Scientist: The nanobody covers a helical surface on a DUF1722 domain-containing protein from Mycoplasmatota. Here are the sequences, each numbered sequentially rather than by an antibody scheme.

Target: MDAIRAEELKRMRSATREANLAFTPGPGRPISRLEDEWGRYKYAVLERSQRAYDAIRDLLKDKDGYPVVEFYRLIDEAATAEPVASVRANAAQHVWGHFKKRVPADEKRAFVDIVGRYLTGKIPIGDVKDHLWSLALRYDERHLRDAYYFIGL

Starting nanobody: QVQLQESGGGLVQAGGSLRLSCAASGGTDDILIMGWFRQAPGKEREFVAASDWSGRNTYYADSVRGRFTISRDNAKNTVYLEMNSLKPEDTAVYYCAASDRLFFRPSQFKRAPFWGQGTQVTVSS

Predicted starting complex, target first:
Amino acid sequence: MDAIRAEELKRMRSATREANLAFTPGPGRPISRLEDEWGRYKYAVLERSQRAYDAIRDLLKDKDGYPVVEFYRLIDEAATAEPVASVRANAAQHVWGHFKKRVPADEKRAFVDIVGRYLTGKIPIGDVKDHLWSLALRYDERHLRDAYYFIGL
Amino acid sequence: QVQLQESGGGLVQAGGSLRLSCAASGGTDDILIMGWFRQAPGKEREFVAASDWSGRNTYYADSVRGRFTISRDNAKNTVYLEMNSLKPEDTAVYYCAASDRLFFRPSQFKRAPFWGQGTQVTVSS
């Protein structure tokens, strides 16, 4: 991911957080603001903390609420978690799941190889993310192009 | 349908060596990972070793690390297990496994869809 896009996503994330915290819930479905933002956060949270990931999913099951403070508290909790290679590989696999039905066998094998090299300490997580970003561009996955996974928490 | 053919099992004295082979045939184009499990009498089947298609990423159970080497020949769709410094505790039926699914941990690989019939390895003391 180039530096211009990364900076754009960081600004959008900060601005959206401020707007969501300032929003006063009224009639309608205020939970949808958090559901929309969760779509951008989920893989970034998953790669750091399965506990926070599950807790946020449970939090958002209450469709009549607007639990914005707890939502961001759990995101901040995930950001302090110690990185664990197997947890990061699991998240990478979930991101890759967006492509798995559209890619040929050699691209599946390439993904298995790059994650294996990460897990055995031969490459950093950034190389895995660069590979997934290239797939998101090639296959025009708009949901992934806005994902905070690629900039990290 | 993927089929797995094992060979190379047998009886060997402690400290000896064996090489197991597992050849895959049928719909092999989608195989991502091949490897070995073993099962001793009265015990659960346990992971031994696995290799991805590249052969570059290999995985071993702690009990065999440094003694066993997994390798593969993609032209023959075959995976090998070189077993050195064999111990009586290595006595088991050794099963070849292959998966067309992404697995990165041994616990996941036990759910591989394709299995050989097994080959007996017996290590005498």

What is that surface like?

Colleague: It mixes hydrophobic residues, including W96, F111, V112 and L119, with charged ones such as K108, R109 and D113. Every structure and outcome here is computed rather than measured, with binding judged from predicted interfaces. Each variant is compared with its parent, the best design so far.

Scientist: What does D29W do in the binder's CDR1?

Colleague: It scores far below the parent. D29 hydrogen-bonds to the target's R109 through its backbone, and with tryptophan there is no reliable placement for the binder. A side-chain swap could preserve that bond, so the bulk or the lost negative charge may be responsible.

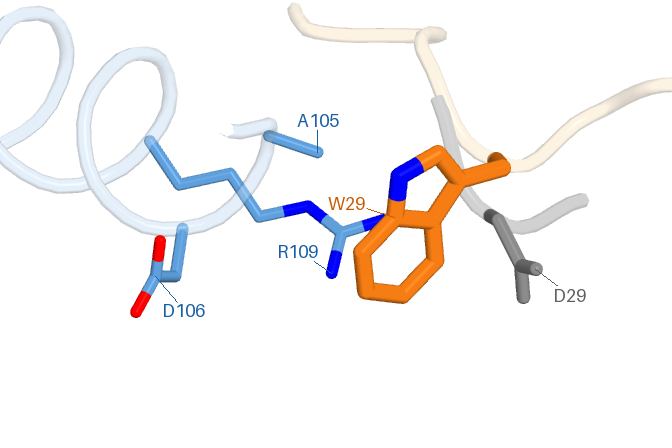
D29W near the target's A105, D106 and R109, with the old side chain gray, the new one orange and target residues blue. Throughout, dashed lines are the polar contacts of just the one model drawn; some don't hold up in repeat predictions, and the text doesn't count them.

Scientist: And L32F, in the same loop?

Colleague: That variant ranks far worse. L32 rests against the target's K108, R109 and V112, whereas the phenylalanine version has no dependable pose. Both are hydrophobic, which suggests that a rigid ring is the wrong shape here.

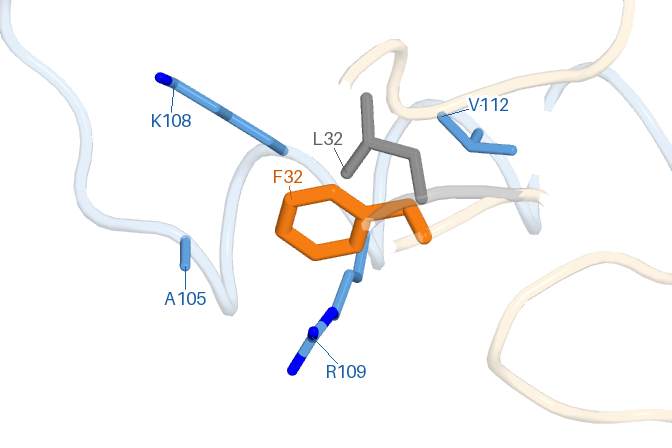
L32F overlaid on the parent's pose, with target residues A105, K108, R109 and V112.

Scientist: How about I31D next door?

Colleague: It is predicted to bind far worse. The backbone of I31 hydrogen-bonds to the target's R109, and aspartate leaves the docking uncertain. The contacts don't explain this, though isoleucine may support the loop's shape.

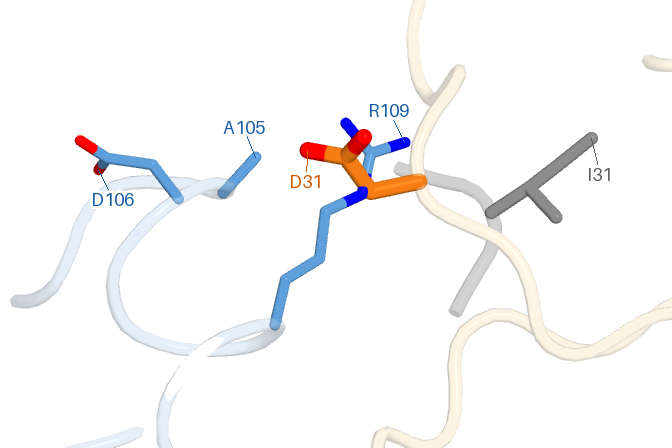
I31D superimposed on the parent's pose, beside the target's A105, D106 and R109.

Scientist: In CDR2, what happens with D52G?

Colleague: The score falls far below the parent's. D52 sits near the target's D113, a like charge, yet removing its side chain leaves no convincing complex. Glycine may make the loop too flexible or leave a gap, outweighing any relief from repulsion.

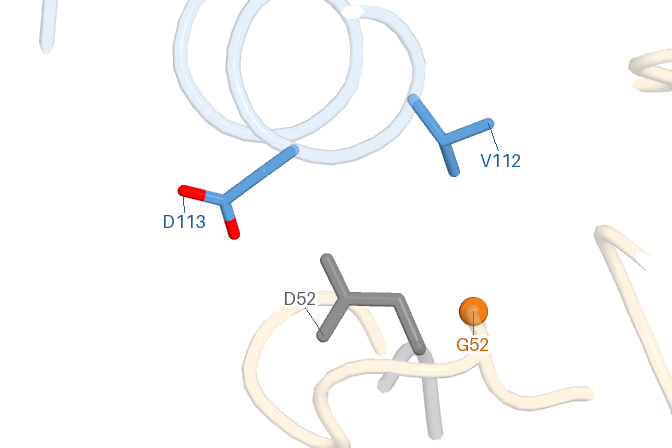
D52G with the target's V112 and D113.

Scientist: What about L102Q in CDR3?

Colleague: It ranks far worse. L102 nestles among the target's Q93, W96, F111 and V112, and its backbone hydrogen-bonds to Q93. With glutamine the pose is unreliable, plausibly because a polar amide is poorly suited to that largely hydrophobic patch.

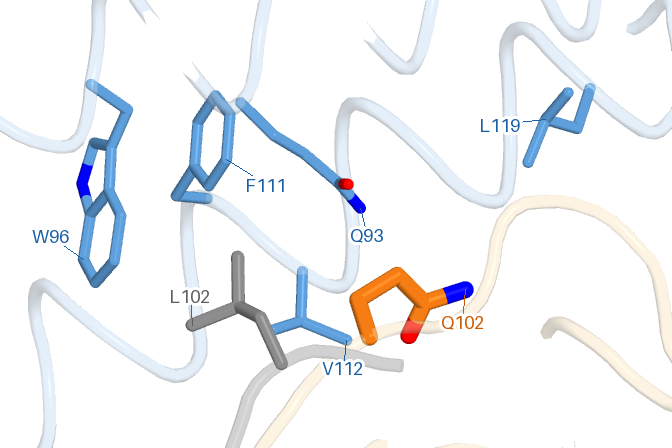
L102Q among target residues Q93, W96, F111, V112 and L119.

Scientist: Back in CDR1, how does I31E fare?

Colleague: It also scores far below the parent. The backbone bond from I31 to the target's R109 gives way to an uncertain pose. Both acids fare poorly despite the nearby arginine, so this position may need a hydrophobic side chain more than an opposite charge.

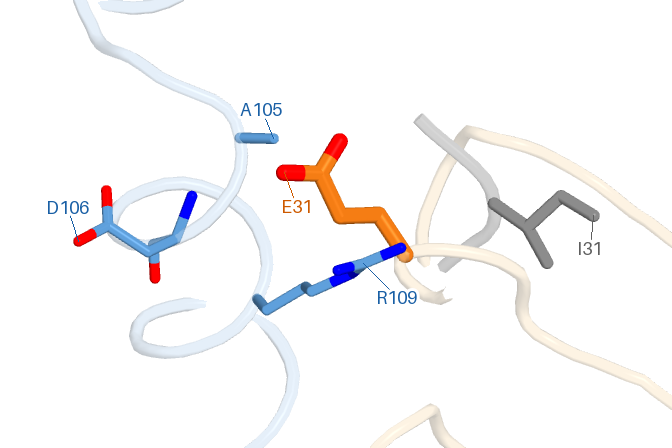
I31E laid over the parent's pose, near the target's A105, D106 and R109.

Scientist: And W53Q in CDR2?

Colleague: This one is predicted to bind worse. W53 lies against the target's R109, and the glutamine variant cannot be placed with confidence. An aromatic ring offers arginine a broad, electron-rich face, which a small amide probably cannot replace.

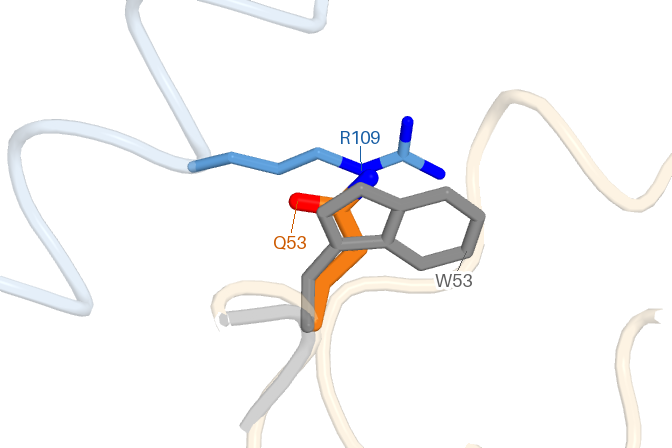
W53Q superimposed on the parent's pose, with the target's R109.

Scientist: What does D52W give?

Colleague: It ranks about level with the parent, which stays. In place of an acid near the target's D113, W52 contacts V112, V115, G116 and L119. The pose shifts, bringing binder D29 against target A105, binder L32 against W96, and binder D30 into a salt bridge with K108. But the binder loses hydrogen bonds from D29 to R109, S54 to D113 and R56 to K122. The gains and losses may cancel. Alongside the glycine result, this suggests that position 52 needs a side chain, though not necessarily an acid.

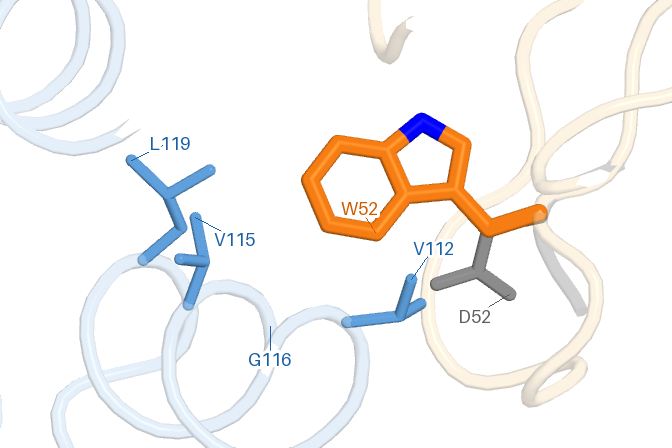
D52W with the old binder overlaid on the new pose, beside the target's V112, V115, G116 and L119.

Scientist: How does W53E compare?

Colleague: It scores below the parent. The ring's contact with the target's R109 is gone, and no trustworthy pose emerges. Glutamate could in principle pair with arginine, but both substitutions here point to a preference for the aromatic surface.

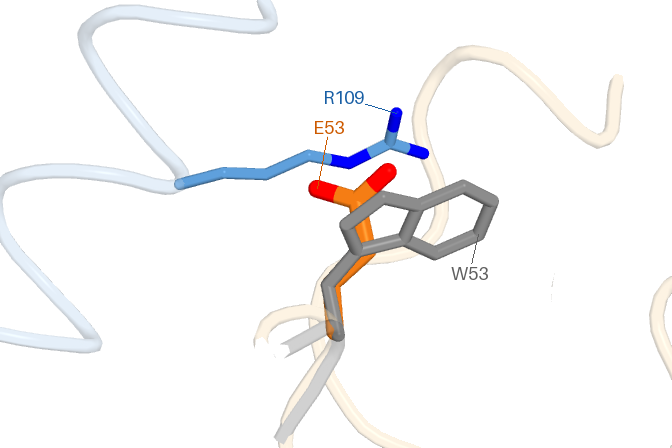
W53E laid over the parent's pose, next to the target's R109.

Scientist: What about I33S in CDR1?

Colleague: It ranks far better and becomes the parent. I33 only grazes the target's V112, and serine makes no consistent contact. The pose shifts, so that binder D29 meets target A105, binder L32 meets W96, and binder D30 forms a salt bridge with K108. The like-charge pairing of binder D52 with D113 disappears, as do the hydrogen bonds from binder S54 to D113 and binder R56 to K122. A smaller residue may let the loops settle more comfortably. Still, D52W gains the same CDR1 contacts without improving, so those alone don't explain the result.

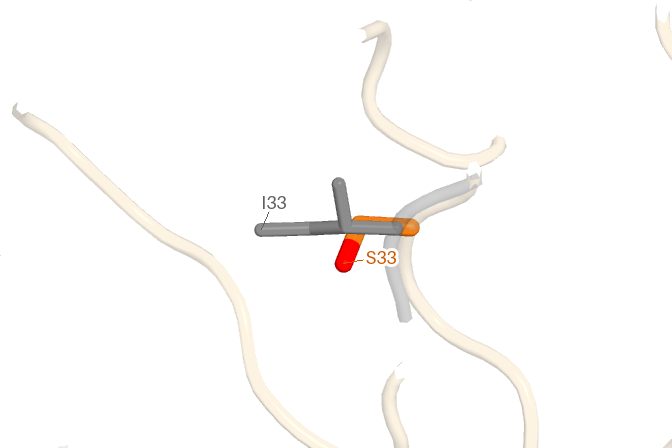
I33S with the old binder overlaid on the new pose, and no target residue near enough to draw.

Scientist: On that parent, what does F104G do in CDR3?

Colleague: It is predicted to bind far worse. F104 now spans the target's S86, A89, N90, V115 and L119, while glycine merely brushes L119. The binder shifts and its CDR1 changes partners: D30 swaps target K108 for K100, D29 leaves A105 for a backbone bond to K108, L32 reaches Q93, and T28 loses its bond to R109. The ring seems to be an anchor that these new contacts cannot replace.

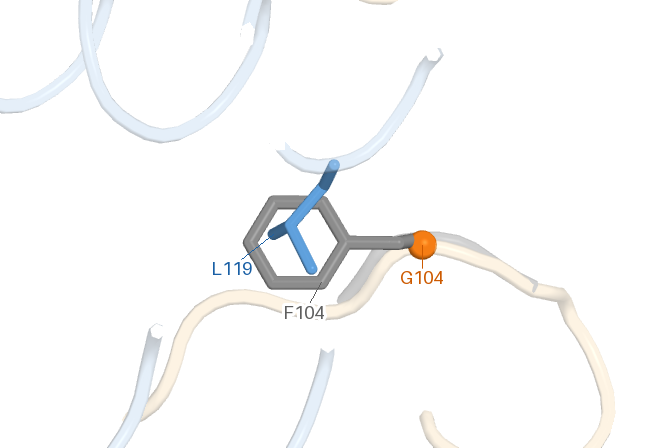
F104G with the old binder superimposed on the new pose, near the target's L119.

Scientist: And L102A?

Colleague: That scores far below the parent. L102 contacts the target's Q93, F111, V112 and V115, and alanine leaves the pose in doubt. A methyl group is nonpolar but probably too short to fill the space.

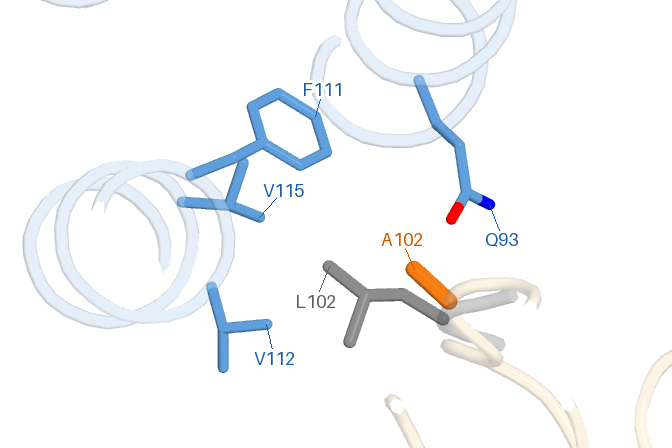
L102A overlaid on the parent's pose, with target residues Q93, F111, V112 and V115.

Scientist: What happens with S54Y in CDR2?

Colleague: The variant ranks far worse. S54 makes only glancing contact with the target's V112, and tyrosine yields no credible docking. A lightly engaged residue may still have little room around it, so crowding is a possible cause.

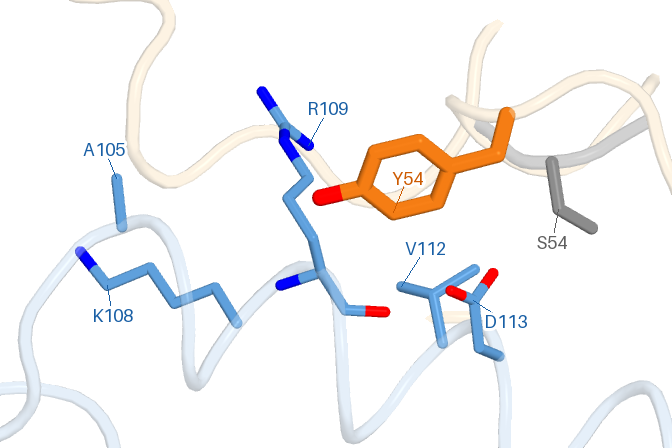
S54Y laid over the parent's pose, with the target's A105, K108, R109, V112 and D113.

Scientist: How about the charge reversal R101E in CDR3?

Colleague: It scores about the same, and the parent is kept. R101 sits near the target's K100, another positive charge, and glutamate turns that into a salt bridge. Exposed ion pairs compete with water, which may be why this one adds no clear advantage.

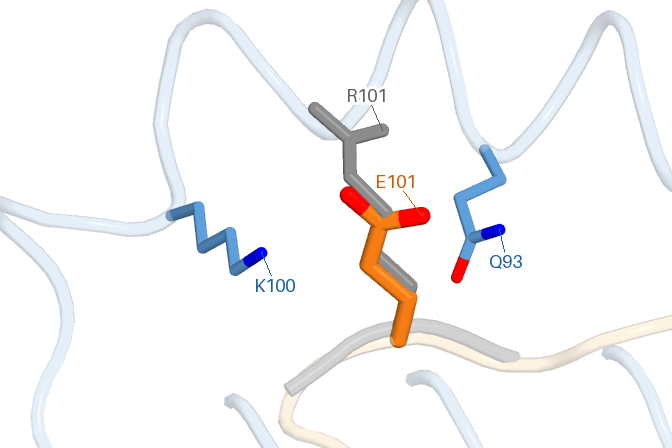
R101E beside the target's Q93 and K100.

Scientist: And F104Y?

Colleague: It is predicted to bind far worse. Phenylalanine sits against the target's S86, A89, N90, V115 and L119, but with tyrosine the placement is unreliable. The only addition is a hydroxyl, which may lack room or a hydrogen-bond partner. Taken with glycine, this suggests the site wants a ring with a nonpolar tip.

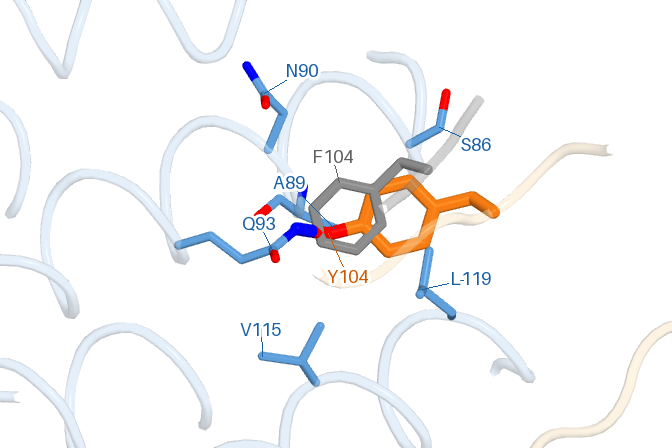
F104Y among target residues S86, A89, N90, Q93, V115 and L119.

Scientist: What does N57V do in CDR2?

Colleague: It scores above the parent and is carried forward, together with I33S. In the parent's pose N57 leans on the target's L119, and valine keeps that contact while adding G116. Glycine leaves an open spot on a helix, and a compact hydrophobic side chain probably covers it better than an amide does.

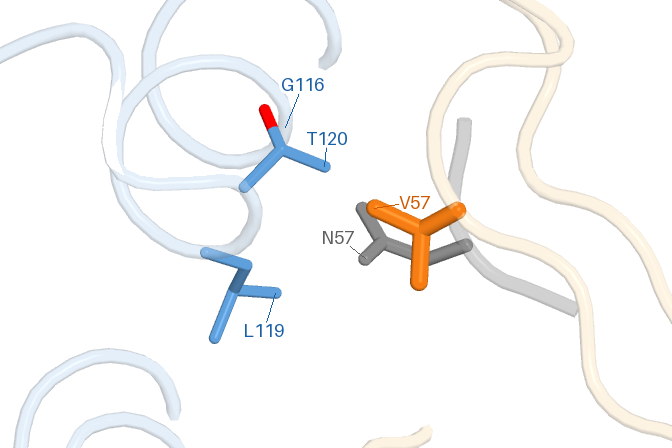
N57V with the target's G116, L119 and T120.

Scientist: From there, how does L102V fare?

Colleague: It ranks far worse. Valine keeps the backbone bond to the target's Q93 and the contact with V112, but loses leucine's contacts with F111 and V115. Binder I31 also loses its backbone bond to R109. Being hydrophobic is apparently not enough without leucine's reach.

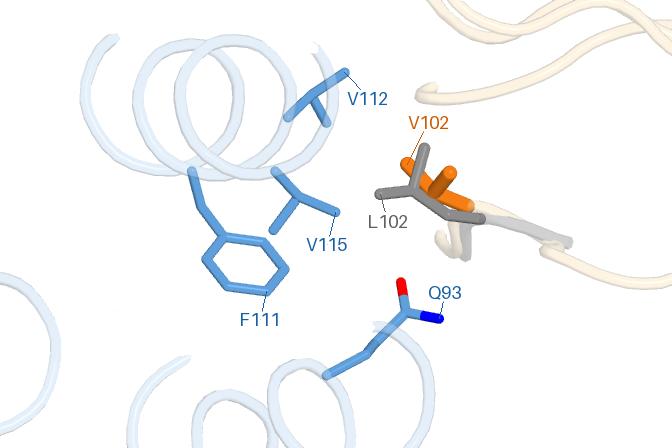
L102V beside target residues Q93, F111, V112 and V115.

Scientist: And L102E?

Colleague: Its score is far below the parent's. Leucine fits against the target's F111, V112 and V115, whereas glutamate gives no dependable complex. Burying a charge there is likely costly, consistent with a site that favors both length and nonpolar character.

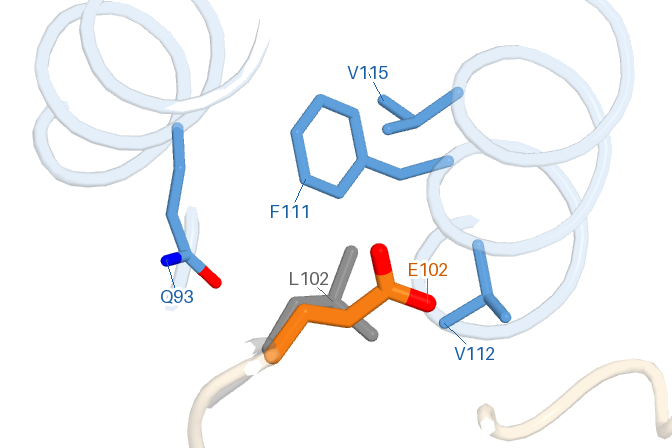
L102E superimposed on the parent's pose, with the target's Q93, F111, V112 and V115.

Scientist: Which design is best overall?

Colleague: The one carrying I33S and N57V. It ranks far better than the start, and its interface is predicted with confidence.

Final nanobody: QVQLQESGGGLVQAGGSLRLSCAASGGTDDILSMGWFRQAPGKEREFVAASDWSGRVTYYADSVRGRFTISRDNAKNTVYLEMNSLKPEDTAVYYCAASDRLFFRPSQFKRAPFWGQGTQVTVSS

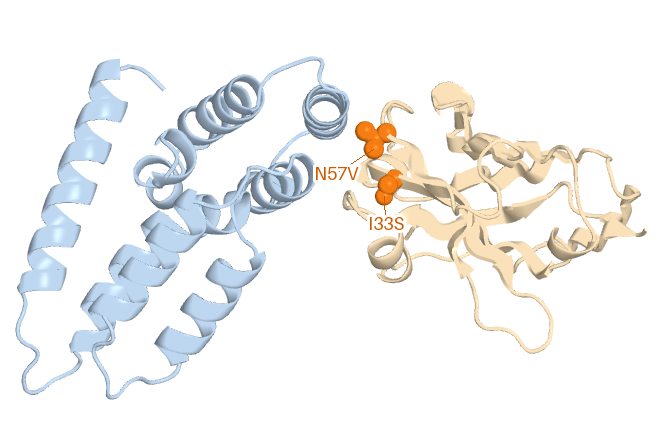
The whole final complex, with the target pale blue, the binder pale orange and the side chains changed from the start as orange spheres.

Scientist: So what does this target want from a binder?

Colleague: The predictions favor closely fitted hydrophobic side chains at the center. Binder L102 reaches the target's F111, V112 and V115, and binder F104 covers A89, N90, Q93, V115 and L119. Around them, the binder's L32 meets W96 and V112, its V57 covers G116 and L119, and its W53 lies against R109. The models also prefer a small serine at binder position 33, apparently for an indirect reason.

At the rim, the binder's T28 and I31 make backbone bonds to R109, and its D30, R56 and D100 pair with the target's K108, D113 and K100, respectively. Those side chains go unvaried, so their individual worth is unknown, and a further salt bridge from position 101 brings no clear gain.

On the binder, the predictions argue against shorter or polar residues at 102, glycine or tyrosine at 104, acids at 31, glycine at 52, losing the ring at 53, and bulky aromatics at 29, 32 or 54.